# Swapping side chains on a minibinder for a bacterial thioredoxin domain

The target was a bacterial thioredoxin domain-containing protein, and the starting binder was a helical miniprotein of 71 residues.

Target sequence: MAMNTTYAAQEPSRNEVDALEGATLIEFGAPWCGFCRAAQPLIEQAFQDHPAIRHLKIEDGSGRRLGRSFKVKLWPTLIFFRNGQEVSRLVRPASTDDIRQGLAGIDQ

Starting binder: QSLLERLISGIERMIRRAERLKRAGIRPDRMEELIKFLQHIRDYLVEEGGEDDDEDLFNAALRRYERMVNQ

The predicted pose of the binder on its target:
């Protein structure tokens, strides 16, 4: 299953994220963000090895409660969850390998 | 004036300069991206500021601003 390439129309609530079972990657960003665009091929490459991980692509900013609840500040921010619990995060990842390590940490 | 208020004011000055450059036609697409980024940082500091890393966040904004405005 391929990762999402468009931002979700509606963000999940914090309670919905906390209740997710299994491995989830949440990618926070904004469509106008150049760093977010530059990271897309890195995320795509890393995700090829982990097609079963749930991927949520969530817009962040003012009025966006989910990103605020995770204290997301700079974009993109990737947060790696297992059974609704944050295992690790990357801010402005610069390498496919760092993303691969994050995905491997939750995929088991 | 608190540290947080000074940081917010600094970002607002950067926004105003970037807006003037955009209106003057100087790399308007890049100025628009910069303005949106600075507005995000300003909004975050207004809404969530008062944390130990406020200055780090401001410095990230300043570095992006200097790179975009001076080039």
């Amino acid at each position: 299953m391929a990762m999402n390439t468009t931002y979700a129309a509606q963000e999940p609530s914090r309670n919905e994220v906390d209740a997710l079972e299994g491995a989830t990657l949440i990618e926070f960003g904004a469509p106008w963000c150049g760093f977010c665009r530059a990271a897309q091929p890195l995320i795509e490459q890393a995700f090829q090895d982990h097609p079963a991980i749930r991927h949520l692509k969530i817009e962040d900013g003012s009025g966006r409660r989910l990103g605020r609840s995770f204290k997301v500040k700079l974009w993109p921010t990737l947060i790696f969850f297992r059974n609704g619990q944050e295992v690790s995060r990357l801010v402005r990842p610069a390498s496919t390998d760092d993303i691969r390590q994050g995905l491997a940490g939750i995929d088991q | 004036q608190s540290l947080l208020e000074r940081l917010i004011s600094g970002i607002e000055r950067m926004i105003r300069r970037a807006e003037r450059l955009k209106r003057a036609g100087i790399r308007p697409d890049r100025m628009e991206e910069l303005i949106k980024f600075l507005q995000h940082i300003r909004d975050y500091l207004v809404e969530e500021g008062g944390e130990d890393d406020d200055e780090d966040l401001f410095n990230a904004a300043l570095r992006r601003y200097e790179r975009m405005v001076n080039q």

The site on the target included a hydrophobic patch formed by Trp32, Cys33, Phe35, Leu74 and Trp75. Alongside lay a loop from Asp60 to Ser62 and the positively charged Arg37, Arg68, Lys73 and Arg92. The binder faced this surface with its second and third helices and the loop between them.

Every structure and effect described here came from computer prediction, not measurement. Each mutant was compared with the parent sequence, meaning the best design up to that point.

## 1. Y44R, F58Y, R63E and N-for-R at position 64

Together, Y44R, F58Y, R63E and R64N enhanced predicted affinity, and this mutant became the parent sequence. In helix 2, Arg44 lay against the target's Arg68 and Lys73 as tyrosine had, despite the like charges. In helix 3, Tyr58 stayed off the target, Asn64 kept the contact with Phe35, and Glu63 grazed Arg92, a plausible partner for an acid. The binder's Asp43 also gained a hydrogen bond to the target's Ser62. No single swap could take the credit.

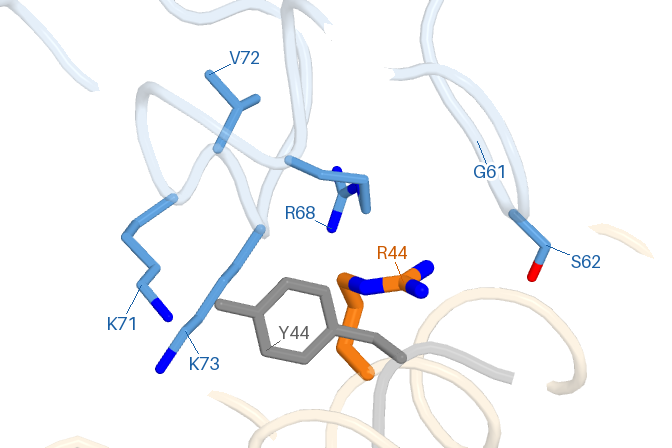
Y44R beside the target's Ser62, Arg68 and Lys73, with the old side chain gray, the new one orange and target residues blue. Each close-up shows one of several predicted models, with close polar atoms joined by dashes; the text follows the consensus of the predictions, so the two can differ.

## 2. E48K

Predicted affinity for the E48K mutant fell sharply. Glu48, in the binder's second helix, had formed a salt bridge with the target's Arg68. With lysine there, the binder could not be placed reliably, probably because attraction had turned into repulsion.

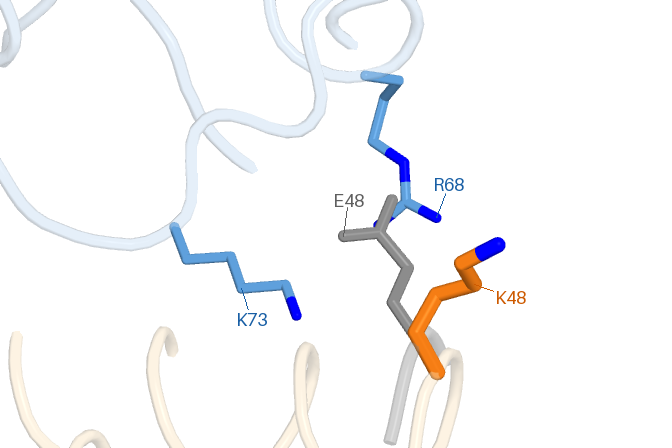
E48K with the target's Arg68 and Lys73.

## 3. E33S, K36Y, R44W and E51D

With E33S, K36Y, R44W and E51D, modelled binding deteriorated badly, and the binder shifted position. Ser33 lost glutamate's salt bridge to the target's Arg37 and its hydrogen bond to the Gly34 backbone. In the binder's loop, the shorter Asp51 no longer bridged to Lys73. Tyr36 and Trp44 both found new hydrogen bonds, to target residues including Glu59 and Val72 respectively, but these apparently did not compensate.

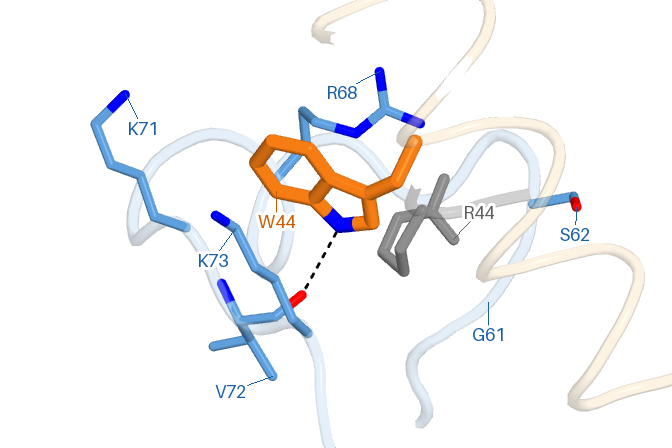
R44W near the target's Arg68, Lys71, Val72 and Lys73.

## 4. E33D, F37L, R44L and E48Q

The combination of E33D, F37L, R44L and E48Q greatly reduced predicted affinity and left no dependable model of the complex. All four swaps fell in helix 2. They shortened the acid paired with the target's Arg37, neutralized the one paired with Arg68, and put leucines where the binder had touched Phe35 and Lys73. Any of these could have contributed.

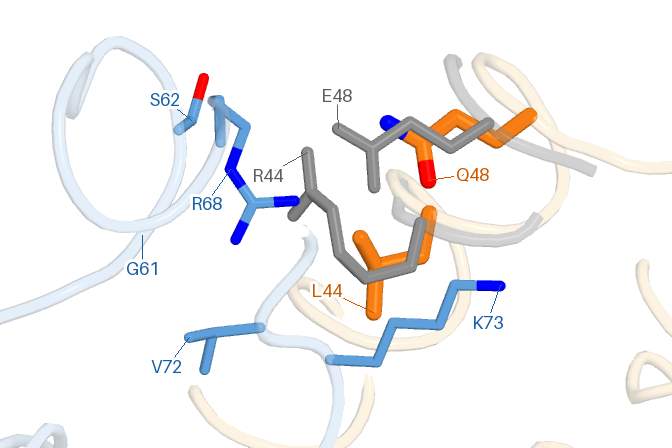
R44L and E48Q near the target's Ser62, Arg68 and Lys73.

## 5. H40T, D43T, E48W and L57V

Predicted affinity dropped steeply with H40T, D43T, E48W and L57V, and the binder's position became uncertain. His40 had hydrogen-bonded to the target's Lys73 backbone, Asp43 and Glu48 had engaged Ser62 and Arg68, and Leu57 had rested against Lys73 and Leu74. Threonine and valine are short and suit helices poorly, while tryptophan cannot form a salt bridge, so there were several possible causes.

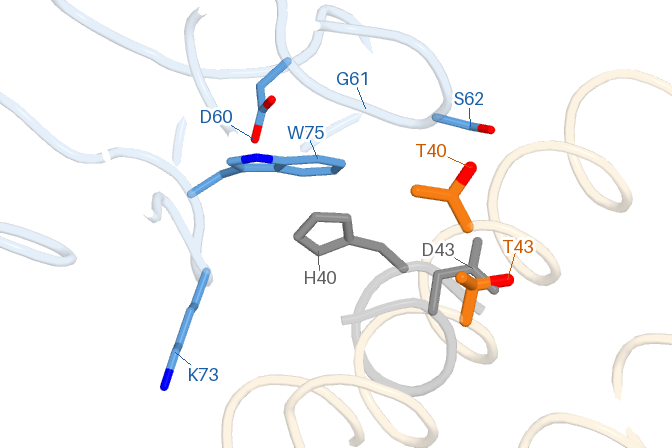
H40T and D43T near the target's Ser62, Lys73 and Trp75.

## 6. R17E and F37Y

Modelled binding improved with R17E and F37Y, and both swaps were carried forward. Position 17, in helix 1, had no lasting contact with the target before or after. Where Phe37 had touched only the target's Phe35, Tyr37 also reached Trp32 and Cys33. The binder's Glu63 now lay against Phe35 and formed a salt bridge with Arg92. Broader coverage of the hydrophobic patch was a reasonable explanation, although F37Y was not tested alone.

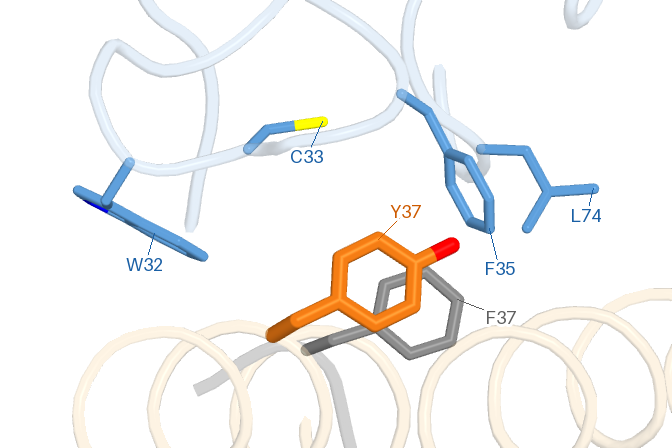
F37Y among the target's Trp32, Cys33, Phe35 and Leu74.

## 7. Y37W and L57M

The Y37W and L57M swaps strongly reduced predicted affinity. Met57 kept leucine's contacts with the target's Lys73 and Leu74. The binder's Trp37 touched Phe35 and Leu74 but gave up Trp32 and Cys33, and its Glu63 came away from Phe35. The larger ring may have fitted the patch poorly, though the methionine could have shared the blame.

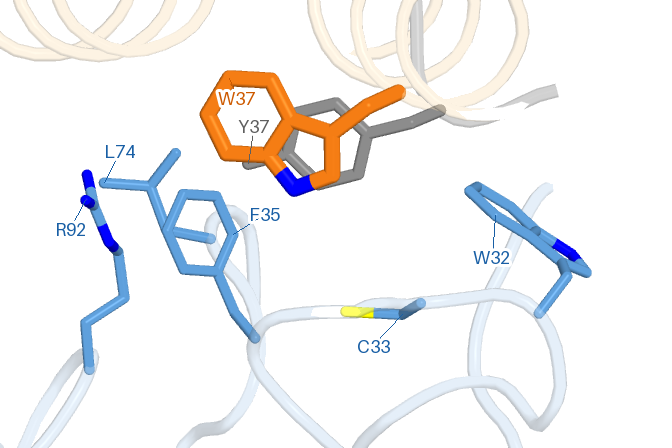
Y37W with the target's Trp32, Cys33, Phe35 and Leu74.

## 8. E48R

Predicted affinity for the E48R mutant went down a long way. The salt bridge to the target's Arg68 vanished, and Arg48 found no stable partner. The binder moved, pulling its His40 off the Lys73 backbone and its Tyr37 off Phe35. As with lysine, a positive charge seemed unwelcome here.

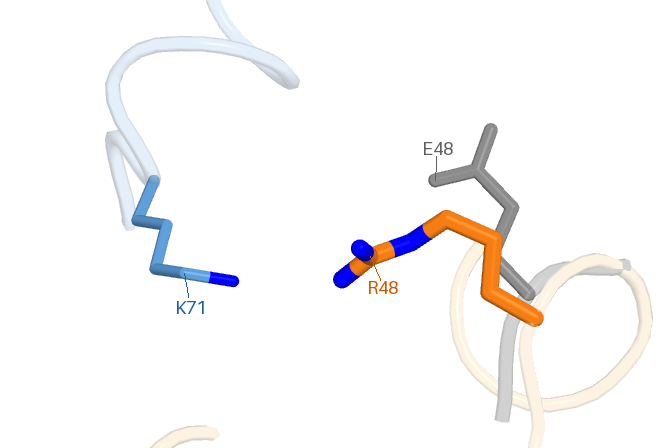
E48R near the target's Lys71, with the old binder superimposed on the new pose.

## 9. Y37F and R44Y

With Y37F and R44Y, which restored two starting residues, modelled binding weakened. Phe37 touched the target's Trp32 and Leu74 but missed Cys33 and Phe35. Tyr44 still lay along Arg68 and Lys73 but lacked the hydrogen bond that arginine now made to Ser62. The binder's Glu47 picked up Ser62 and Arg68, while its Asp43 lost Ser62 and its Glu63 lost Phe35 and Arg92, apparently a poor trade.

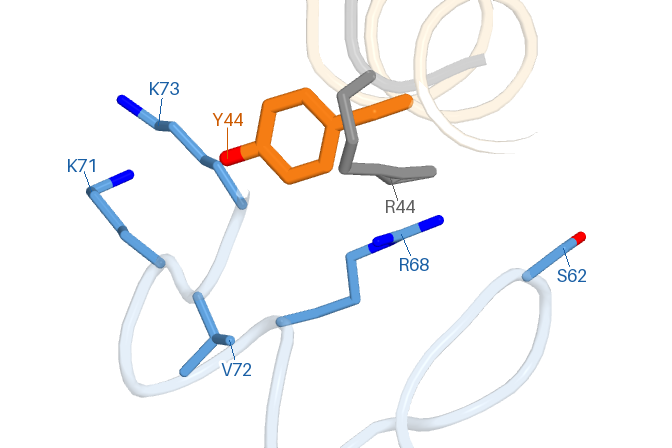
R44Y beside the target's Ser62, Arg68 and Lys73.

## 10. R44P

The R44P swap cut predicted affinity drastically, and no trustworthy binding position emerged. Proline could not replace arginine's reach to the target's Ser62, Arg68 and Lys73. Lacking a backbone NH, it probably also disrupted the binder's main contact helix.

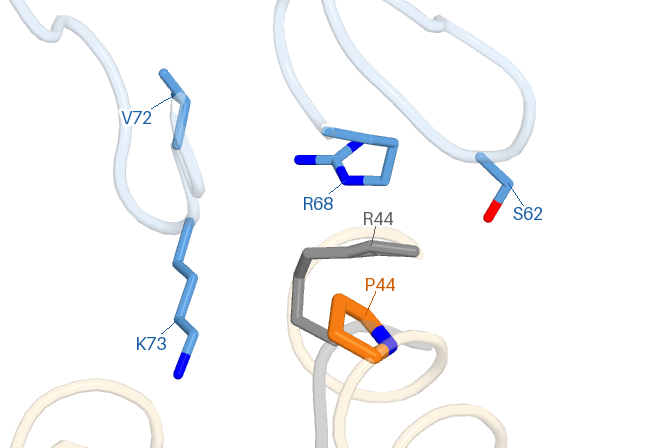
R44P superimposed on the earlier design's pose, near the target's Ser62, Arg68 and Lys73.

## 11. K36L, R44H, E47V and A60R

Predicted affinity plunged with K36L, R44H, E47V and A60R, leaving the complex poorly defined. The swaps replaced the lysine resting on the target's Trp32, shortened the side chain reaching Ser62, and removed an acid near that serine. In helix 3, a bulky arginine replaced an alanine that had just brushed Phe35, Leu74 and Arg92, which may have brought crowding and repulsion. The effects could not be separated.

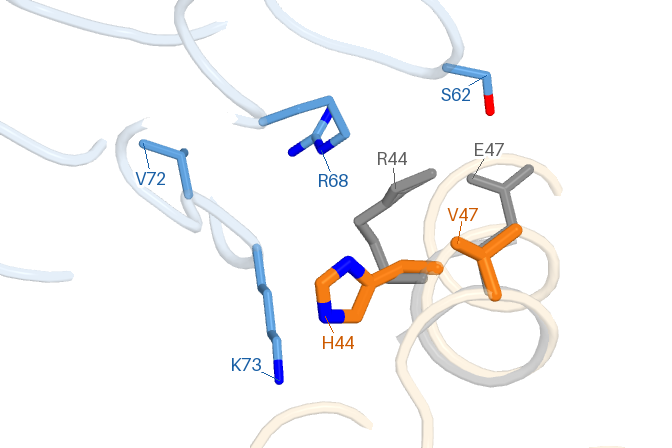
R44H and E47V superimposed on the earlier design's pose, near the target's Ser62 and Arg68.

## 12. E47L

Modelled binding deteriorated severely with E47L. Glu47 had only skimmed the target's Ser62, and leucine made no consistent contact. However, the binder's Asp43 and Arg44 both lost their hydrogen bonds to Ser62. The glutamate may have helped organize these neighbors, or supplied useful negative charge near Arg68.

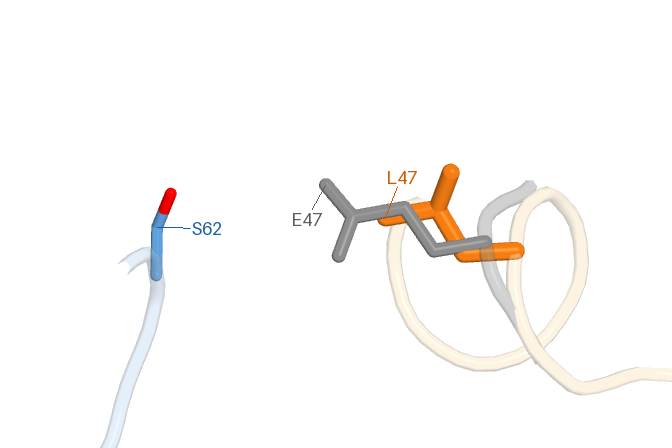
E47L and the target's Ser62.

## 13. R44D

The R44D swap greatly reduced predicted affinity. Aspartate did turn a like-charge encounter with the target's Arg68 into a salt bridge, but it lost Ser62 and Lys73. The binder shifted, breaking the hydrogen bond from its His40 to the Lys73 backbone and separating its Tyr37 from Phe35. Reach seemed to matter more at position 44 than opposite charge.

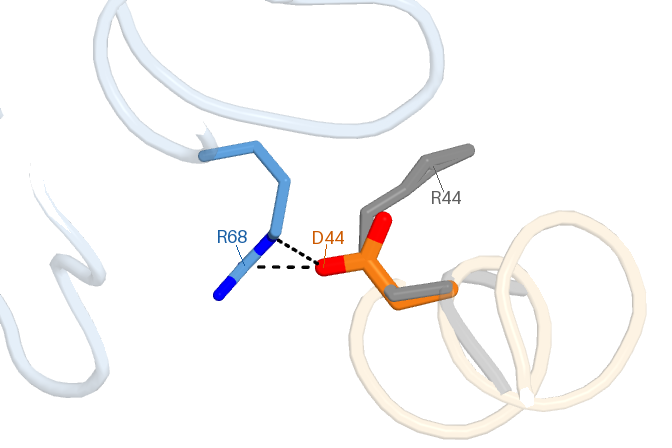
R44D and the target's Arg68, with the old binder superimposed on the new pose.

## 14. Y37R and E63Q

Predicted affinity fell heavily with Y37R and E63Q, and the binder had no convincing placement. One swap put a positive charge where tyrosine had covered the target's Trp32, Cys33 and Phe35. The other removed the charge that had paired with Arg92. Either might have been costly.

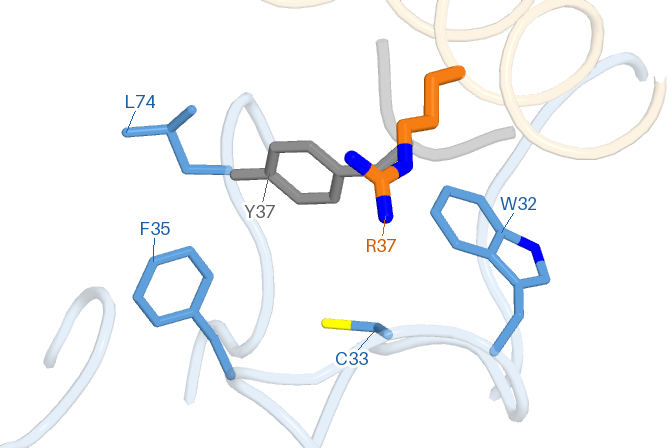
Y37R beside the target's Trp32, Cys33, Phe35 and Leu74.

## 15. M68Q

Modelled binding improved with M68Q, and the mutant became the parent sequence. Neither methionine nor glutamine at this spot, near the end of helix 3, stayed in contact with the target. The binder's Glu48 gained a backbone hydrogen bond to the target's Lys73, but the contacts did not explain how so distant a swap helped.

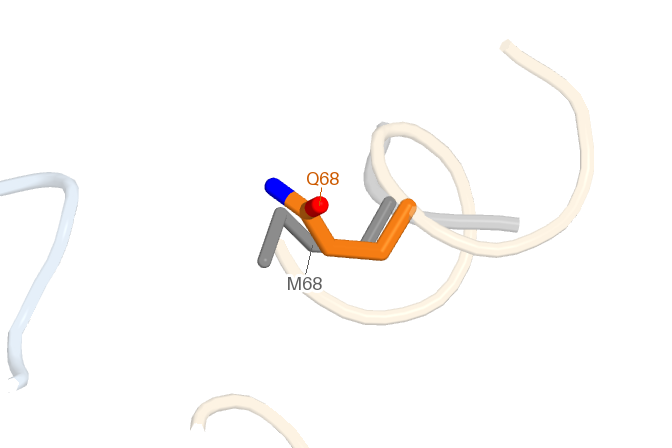
M68Q, with no target residue close enough to draw.

## 16. Y37E and R44Y

The Y37E and R44Y swaps reduced predicted affinity. Tyr37 had by now been touching the target's Trp75 as well as Trp32, Cys33 and Phe35, and glutamate traded all of these for a salt bridge with Arg92. Tyr44 again lacked the hydrogen bond to Ser62, and the binder's Glu47 again engaged Ser62 and Arg68. The new salt bridges may have cushioned the loss of the aromatic ring.

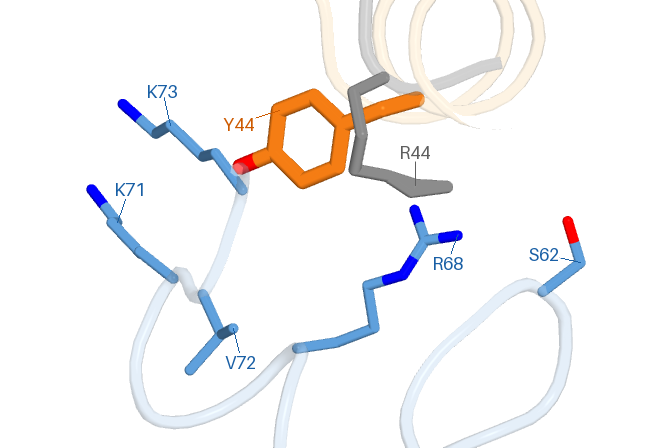
R44Y with the target's Ser62, Arg68, Val72 and Lys73.

## 17. H40I

Predicted affinity for the H40I mutant dropped sharply. Isoleucine stayed against the target's Trp75 and added Gly61 and Ser62, but its side chain could not hydrogen-bond to the Lys73 backbone. The binder's Asp43 and Glu48 also lost hydrogen bonds, and new salt bridges elsewhere did not rescue the result. Histidine probably suited this spot because its ring could both pack and hydrogen-bond.

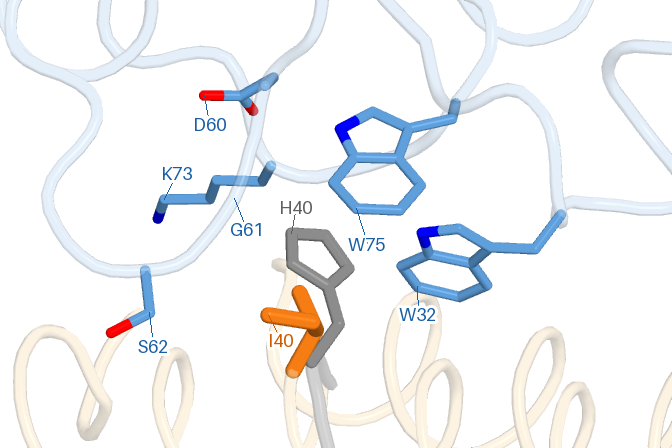
H40I among the target's Gly61, Ser62, Lys73 and Trp75.

## 18. Y37R

With Y37R alone, modelled binding deteriorated drastically and the binder could not be positioned with confidence. This swap was therefore damaging even without E63Q. Arginine was probably a poor replacement for the ring on the target's hydrophobic patch and, unlike glutamate, would be repelled by nearby Arg92.

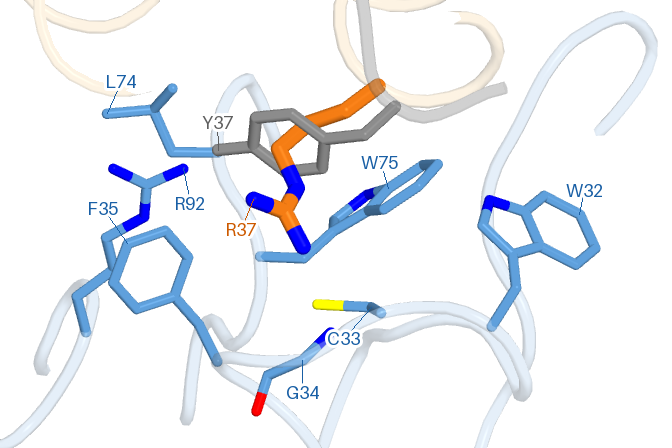
Y37R near the target's Trp32, Phe35, Trp75 and Arg92.

## 19. K36M and Y37V

The K36M and Y37V swaps strongly reduced predicted affinity. Met36 rested on the target's Trp32 as lysine had. Val37 also touched Trp32 but lost Cys33, Phe35 and Trp75. The small valine was the likelier cause, although neither swap was tested alone.

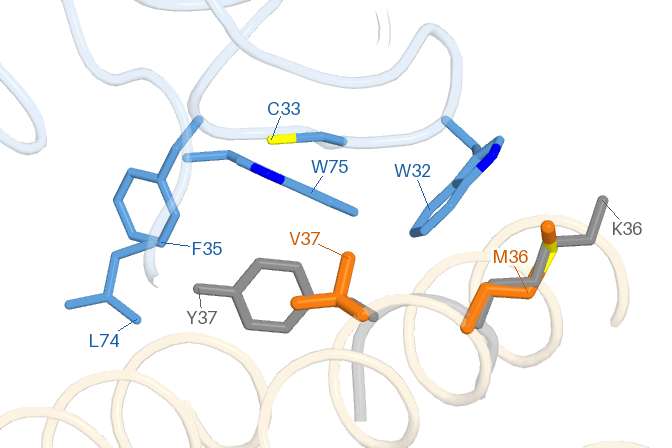
Y37V and K36M with the target's Trp32, Cys33, Phe35 and Trp75.

## What the predictions favored

The best design overall was mutant 15, carrying R17E, F37Y, Y44R, F58Y, R63E, R64N and M68Q. It ranked far above the starting binder in predicted binding, and its interface was modelled with confidence.

Final binder: QSLLERLISGIERMIREAERLKRAGIRPDRMEELIKYLQHIRDRLVEEGGEDDDEDLYNAALENYERQVNQ

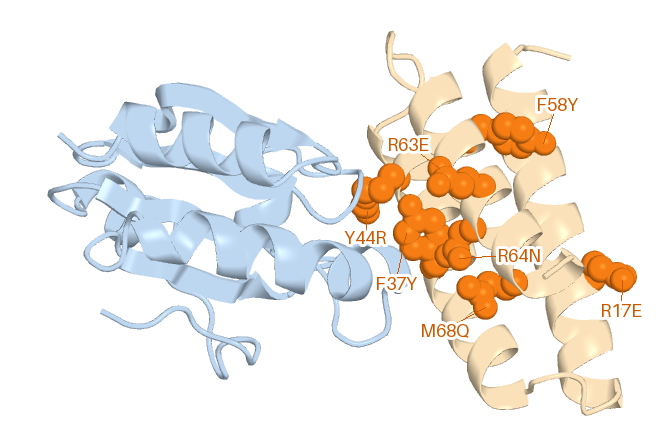
The final complex, with the target pale blue, the binder pale orange and side chains that differ from the start shown as orange spheres.

The predictions favored a binder anchored by helix 2. That meant tyrosine at 37 to cover the target's hydrophobic patch, histidine at 40 to meet Trp75 and the Lys73 backbone, and a long arginine at 44 to span Ser62, Arg68 and Lys73. Glutamates at binder positions 47 and 48 also mattered, the latter pairing with the target's Arg68.

Other contacts were not tested in isolation. The binder's Glu33, Asp53 and Glu63 paired with the target's Arg37, Lys73 and Arg92, respectively, and its Asp43 hydrogen-bonded to Ser62. Its Lys36, Leu57 and Asn64 rested on Trp32, Leu74 and Phe35.

The clearest things to avoid in the binder were a positive charge at 37 or 48, proline or aspartate at 44, and a purely hydrophobic side chain such as isoleucine at 40 or leucine at 47. In these models, the target favored an aromatic ring on its hydrophobic patch, hydrogen bonds to its loops, and acids placed around its positively charged rim.